Biochemist: Which surface does the binder cover? The target is a bacterial SRPBCC family protein, and the design is a 79-residue minibinder.

Target: MEKIKIEAHINVRVESIWNAYNSAEDIMQWNHASDNWHCTSSINDLRIGGKFKNRMEAKDGSMGFDFEGTYTNLEPFKKIAYVMPDGRHVSINFESKKSATDIIVIFDAESENPIGMQRDGWQAILNNFKSYVEKTYANTQTGQSL

Starting design: MSDDDDENRRYVRRRLRVELPDGTVYPFRIFIDEDGNIIVVGDPQLLAYLISLGGTQEEEPDDLVLTEAELREYLRRRR

Predicted structure:
Amino acid sequence: MEKIKIEAHINVRVESIWNAYNSAEDIMQWNHASDNWHCTSSINDLRIGGKFKNRMEAKDGSMGFDFEGTYTNLEPFKKIAYVMPDGRHVSINFESKKSATDIIVIFDAESENPIGMQRDGWQAILNNFKSYVEKTYANTQTGQSL
Amino acid sequence: MSDDDDENRRYVRRRLRVELPDGTVYPFRIFIDEDGNIIVVGDPQLLAYLISLGGTQEEEPDDLVLTEAELREYLRRRR
Repeated sequence: MEKIKIEAHINVRVESIWNAYNSAEDIMQWNHASDNWHCTSSINDLRIGGKFKNRMEAKDGSMGFDFEGTYTNLEPFKKIAYVMPDGRHVSINFESKKSATDIIVIFDAESENPIGMQRDGWQAILNNFKSYVEKTYANTQTGQSL
Repeated sequence: MSDDDDENRRYVRRRLRVELPDGTVYPFRIFIDEDGNIIVVGDPQLLAYLISLGGTQEEEPDDLVLTEAELREYLRRRR
């Protein structure tokens, strides 16, 4: 099975990254490749065997679909793994770099479209996640122990 | 003749071609349920991305109709 790797370096602490990546309210804000799409609902049962389901819609109403998966591994603040309905696996690794986080996503390629295009599509969403969290958490210094 | 419930929900397959402004064409298969909800086979994120790059969609005829149980099996076998 061919695997595709995408990555981002995000200047936000891993705790905030984890929350933004998994919170339905945040997911609906960042989960799109471009501004002409939006995620209109998100359900996330964050446990091994739990399912997530994100409703993706074009803003002009011309199309919509569900993106979903079933979690196969979860290590808080470190790793998420899930399987998509067609059996393709995804792993997301979060590596804390003090006030920043490195995210690496590895997923199984599907056979119909070029590897490079699949990578570009998934990378665009990860880039939007980076932009969202860096803007949203830029002025939030809530990681202090109290 | 069977009792109709969620197991008799029908999904119609469509083949899509998405053409970028530079003329490059990318194939997709989708299933459309009776309510118009779409399930993308393969990479739905890529489909949305291509549309965001100015891709235009054209459906191609396809005669495959599946029940929900058959669709679940179809998706499972693509592993």

Structural biologist: It covers a largely hydrophobic patch built from the target's strand residues W37, F65 and F67, its helix from M117 to I125, and neighbouring loops. The binder meets it mainly with its first helix and two strands. Every structure and outcome here comes from computation, with nothing measured at the bench.

Biochemist: What happens with S52N? That serine, in the binder's first helix, only grazes target S34 and N36.

Structural biologist: Predicted binding is reduced, so the starting design stays. The variant cannot be placed reliably on the target, though the larger amide may fit poorly beside that loop.

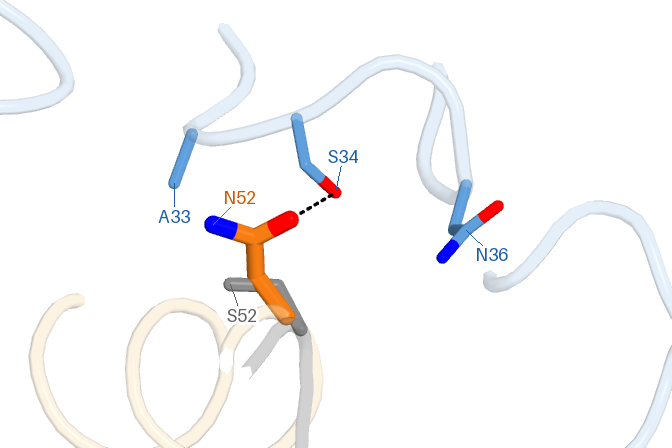
S52N is shown near target A33, S34 and N36, with the old side chain gray, the new one orange and target residues blue. Each close-up shows one of several predicted models, with close polar atoms joined by dashes; the text follows the consensus of the predictions, so the two can differ.

Biochemist: And N37T+G42D+S52P? Besides the serine's light contacts, binder N37 brushes target R55, and the G42 backbone hydrogen-bonds to target R88.

Structural biologist: Predicted binding is greatly reduced, and the pose is uncertain. Proline could distort the helix, or the loop may need glycine's flexibility, but no single change can be blamed.

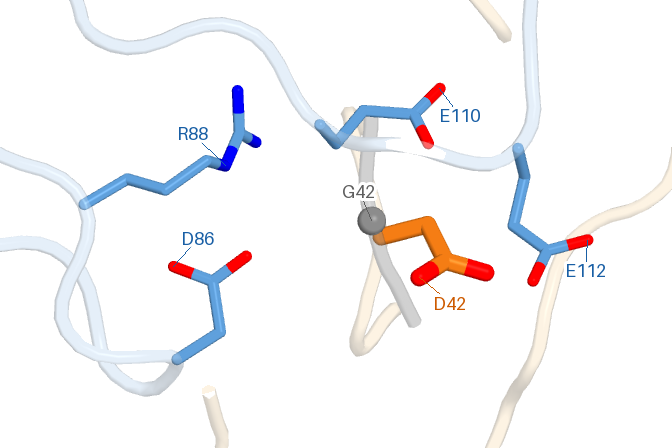
G42D is shown with target D86, R88, E110 and E112.

Biochemist: What about F28S, in the second strand? The phenylalanine makes only marginal contact with target N113.

Structural biologist: It reduces predicted binding and leaves no dependable pose. So faint a contact explains little; perhaps the ring supports the binder's own fold.

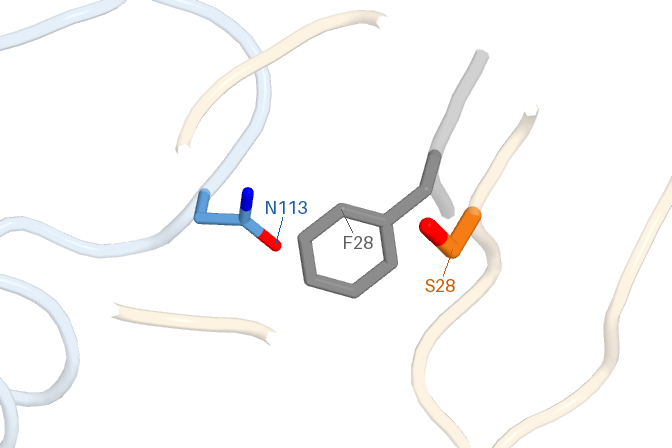
F28S is shown beside target N113.

Biochemist: How does A48D+R79M fare? Binder A48 rests against target W37 and F65, with a backbone hydrogen bond to W37, while R79 skims target M1, D86 and G87.

Structural biologist: Predicted binding is reduced, with no trustworthy placement. Burying a carboxylate among aromatic rings could be costly, although the two changes are not separated.

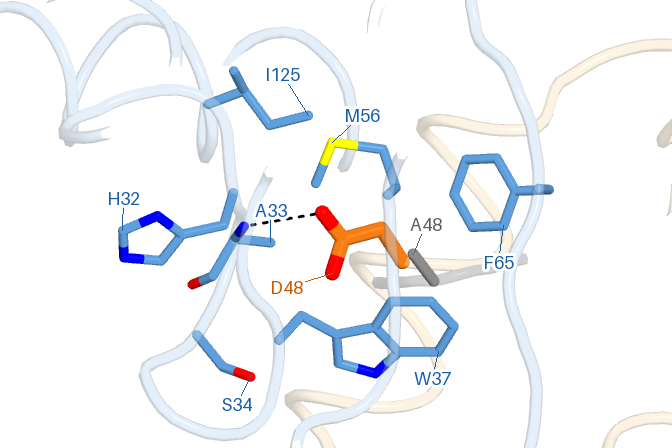
A48D is shown among target residues including A33, W37 and F65.

Biochemist: Take L46R+L47F. Binder L46 lies against target N113, M117 and Q118, and L47 against target M63.

Structural biologist: That pair sharply reduces predicted binding. The new contacts are uncertain, but a charge beside methionine, a bulkier ring, or both may keep the helix from seating.

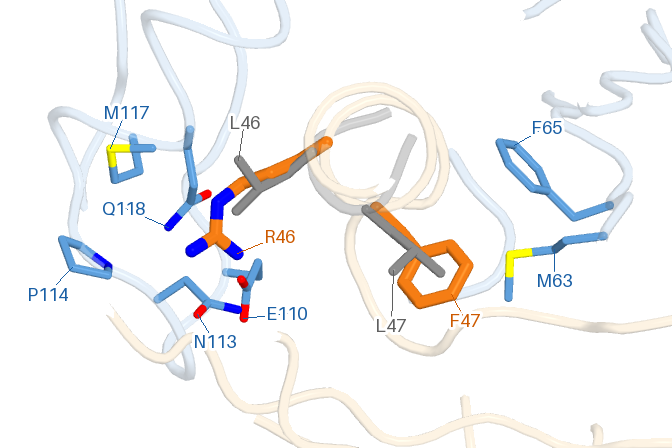
L46R+L47F is laid onto the earlier design's pose, near target M63, F65, N113, M117 and Q118.

Biochemist: What does P27T do? The proline's backbone accepts a hydrogen bond from target N113.

Structural biologist: Predicted binding is reduced, and the complex is poorly defined. Threonine has the same backbone carbonyl, so proline may matter for holding it in position.

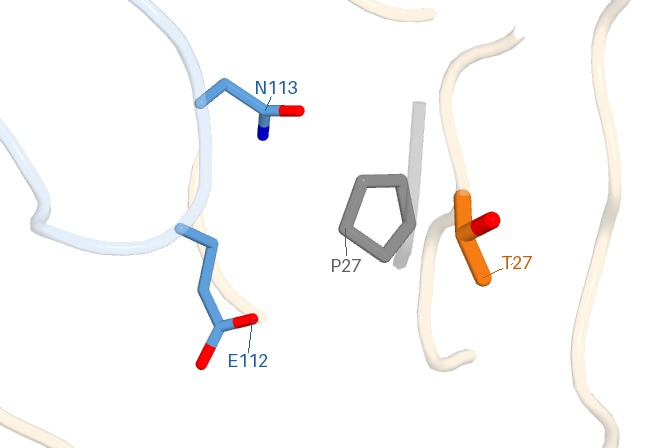
P27T is shown with target E112 and N113.

Biochemist: And Y49R+S52N? Binder Y49 lies along target D120, G121 and A124, while S52 just reaches target S34 and N36.

Structural biologist: Here predicted binding is greatly reduced, without a reliable pose. S52N alone costs less, which suggests that Y49R adds harm. A flat ring probably suits the shallow helix surface around glycine and alanine.

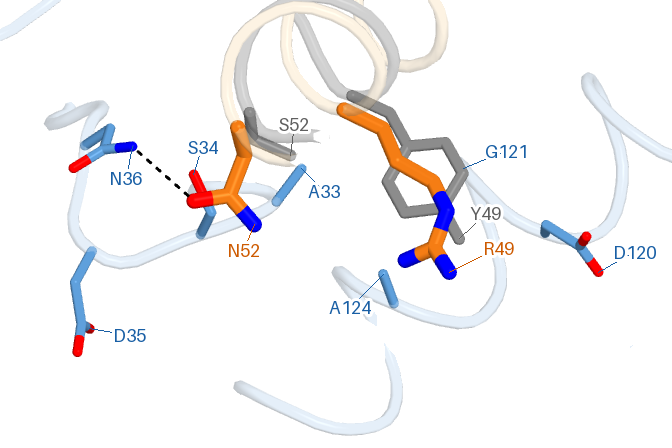
Y49R+S52N is shown near target S34, N36, D120, G121 and A124.

Biochemist: What of P27S+A48K? It alters the proline bonded to target N113 and the alanine against target W37 and F65.

Structural biologist: The variant has reduced predicted binding and no clear placement. Either lost rigidity or a charge in the aromatic patch could be responsible.

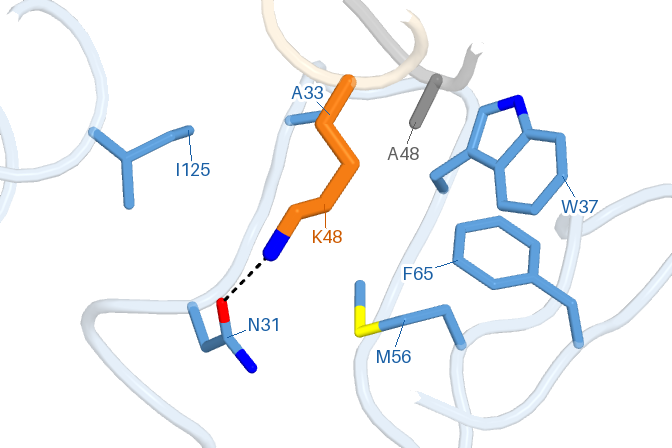
A48K is shown with target residues including W37, M56 and F65.

Biochemist: And P27G, at that same backbone contact with target N113?

Structural biologist: Predicted binding is reduced, leaving the starting sequence as the best design so far. The pose is unresolved, but threonine, serine and glycine all lack proline's ring, consistent with a need for backbone restraint.

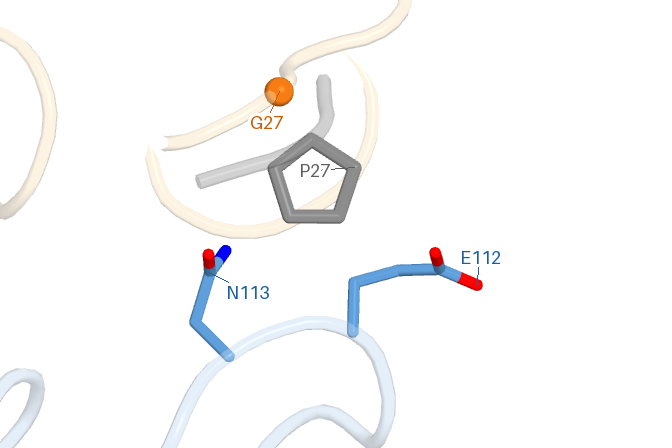
P27G is shown beside target E112 and N113.

Biochemist: How about A48Q+L75F? The alanine meets target W37 and F65, and L75, in the binder's second helix, grazes target P85 and D86.

Structural biologist: Predicted binding is improved, and both changes carry forward. Q48 contacts target H32, A33, W37 and F65 and hydrogen-bonds to the A33 backbone. F75 settles against target D86, and binder D43 gains a salt bridge to target R88. Glutamine plausibly adds reach without burying a charge, though this variant cannot divide the credit.

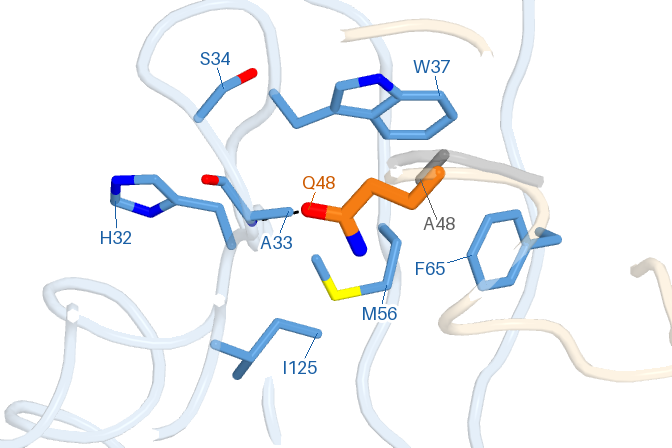
A48Q is shown among target residues including H32, A33, W37 and F65.

Biochemist: What comes of E59I? That glutamate, in the fourth strand, has no consistent target contact.

Structural biologist: It improves predicted binding and is kept. Isoleucine makes no lasting contact either, so the contacts don't explain it. Its preference for strands might steady the binder.

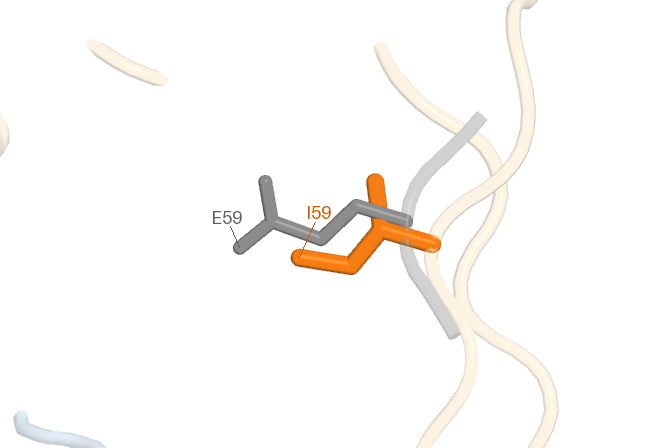
E59I is shown with no target residue close enough to draw.

Biochemist: And F75L? In the best design so far, the phenylalanine leans on target P85 and D86.

Structural biologist: Predicted binding is reduced, so F75 stays. Leucine scarcely reaches that pair. Binder R78 gains a salt bridge to target E112, but Q48 loses contact with target F65, and Q57 with target M63. This isolates a benefit of phenylalanine, probably its broader surface against the loop.

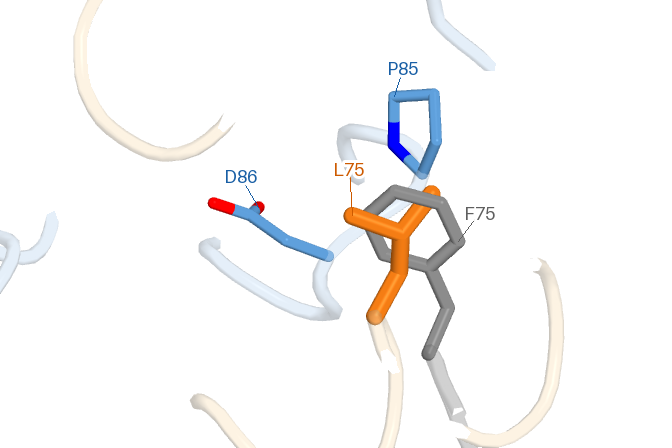
F75L is shown with target P85 and D86.

Biochemist: What about I32V+E34P+E58L? None of these binder residues regularly touches the target.

Structural biologist: Predicted binding is improved, and all three are kept. They still make no stable target contact, but elsewhere binder L47 meets target F65, the Q48 backbone hydrogen-bonds to target W37, and Q57 hydrogen-bonds to target S62. A stiffer loop or adjusted strands may act indirectly; the individual contributions are unknown.

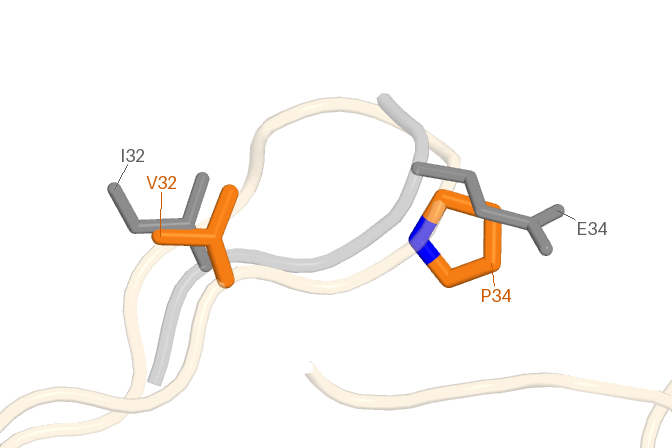
I32V and E34P are shown with no target residue near enough to draw.

Biochemist: How does I38F do? The isoleucine, in the third strand, sits against target M63 and F65.

Structural biologist: Predicted binding is essentially unchanged, and I38 stays. Phenylalanine contacts only M63. Binder N37 gains a hydrogen bond to target R55, while L16, L47 and Y49 lose contacts with target M63, F65 and A33, respectively. The gains and losses may cancel.

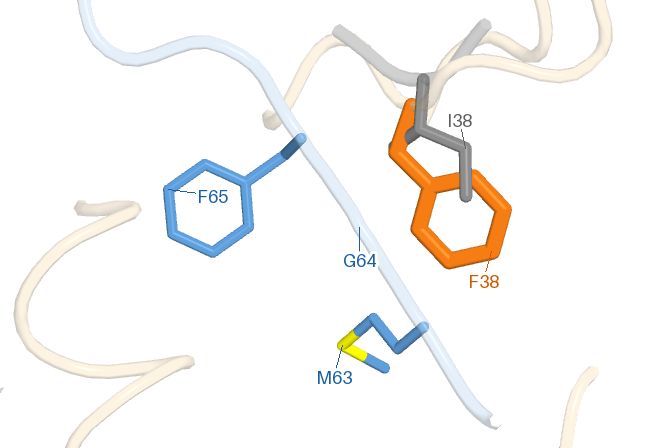
I38F is shown beside target M63, G64 and F65.

Biochemist: And Q48H? Glutamine touches target H32, A33, W37 and F65, hydrogen-bonding to the A33 backbone and, through its own backbone, to W37.

Structural biologist: Histidine improves predicted binding, giving the best design so far. It retains the packing and the A33 bond, and also reaches target I125. The W37 hydrogen bond goes, as do the contacts of binder L16 with target M63 and Y49 with target A33. A flat polar ring seems to fill this aromatic site better while still satisfying the backbone at its edge.

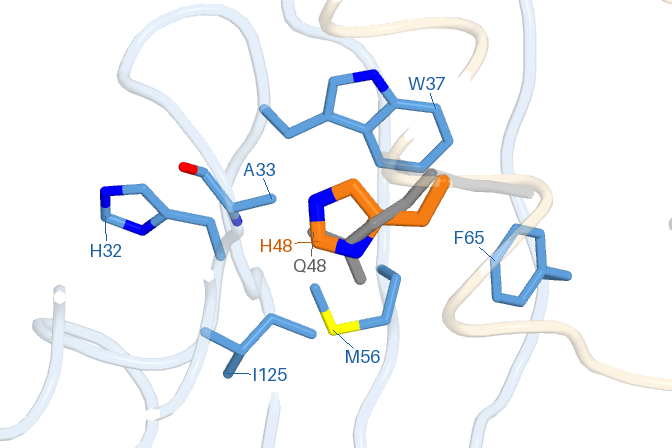
Q48H is shown with target H32, A33, W37, M56, F65 and I125.

Biochemist: What happens with H48Q+F75L? Histidine has the contacts you just described, and F75 covers target P85 and D86.

Structural biologist: Predicted binding is greatly reduced. Glutamine regains the backbone bond to target W37 but misses I125, and leucine holds only P85. Both probably contribute, since each is the less favored residue when compared singly.

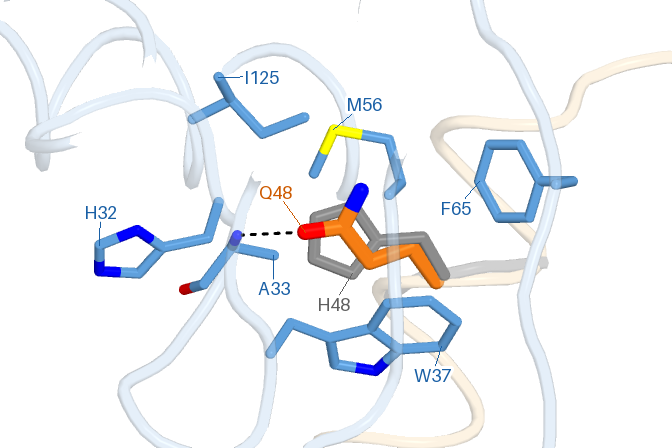
H48Q is shown near target residues including A33, W37, F65 and I125.

Biochemist: And H48A alone, where histidine spans target H32, A33, W37, F65 and I125?

Structural biologist: That strongly reduces predicted binding. Alanine touches only F65 and lacks the A33 bond. Binder N37 gains packing and a hydrogen bond with target R55, and I38 a backbone bond with target G64, but these apparently cannot make up for the vacated space.

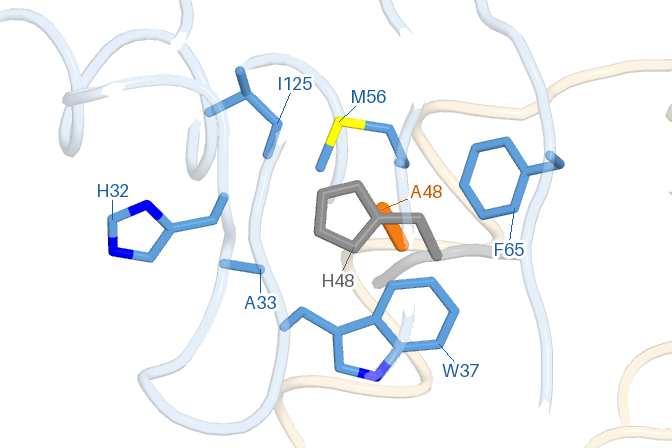
H48A is shown with target H32, A33, W37, M56, F65 and I125.

Biochemist: What about T24R+H48Q+F75L? Binder T24 has no persistent target contact, H48 sits among target W37, F65 and I125, and F75 meets target P85 and D86.

Structural biologist: Predicted binding is greatly reduced, so none is kept. R24 merely brushes target M117. Q48 keeps the A33 bond but misses F65 and I125, L75 hardly touches its loop, and binder I51 loses target M63. The two reversions are already costly without T24R, so arginine's own effect is unclear.

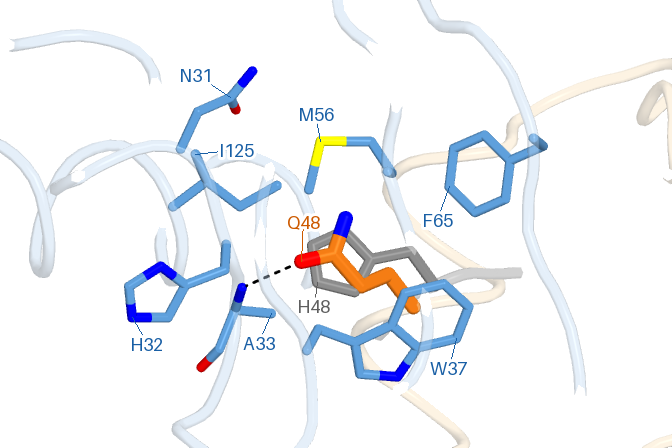
H48Q is shown among target residues including N31, A33, W37, F65 and I125.

Biochemist: Which design is best overall?

Structural biologist: The one carrying I32V+E34P+A48H+E58L+E59I+L75F. Its predicted binding is greatly improved over the start, and its interface is modelled with confidence.

Final design: MSDDDDENRRYVRRRLRVELPDGTVYPFRIFVDPDGNIIVVGDPQLLHYLISLGGTQLIEPDDLVLTEAELREYFRRRR

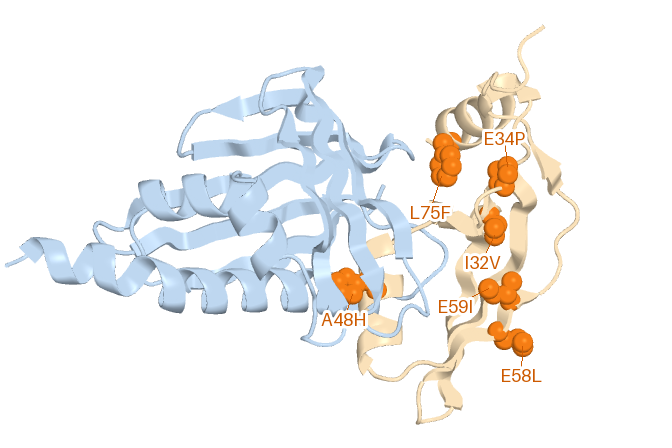
The whole final complex is shown with the target pale blue, the binder pale orange and side chains that differ from the start as orange spheres.

Biochemist: So what does this target want from a binder?

Structural biologist: The predictions favor a helix seated on the aromatic patch, with binder P44 and Q45 covering target F65, F67 and W122, L46 beside target M117, and Y49 along the target helix. At binder position 48 they favor a side chain that both fills space and hydrogen-bonds to the target's A33 backbone: histidine first, then glutamine.

Around that core, the favored design has proline at 27 by target N113, phenylalanine at 75 against target P85 and D86, and hydrophobic I38 and V40 over target F65; a ring at 38 adds no benefit. Its salt bridges pair binder R29 with target E112 and D43 with target R88. Changes outside the interface, such as isoleucine at 59, can also improve predicted binding.

The predictions disfavor replacing P27 with a more flexible residue, serine at 28, asparagine at 52, and smaller side chains at 48 or 75. They also argue against adding charge at 42, 46, 48 or 49, or proline at 52, though that evidence comes only from combined changes.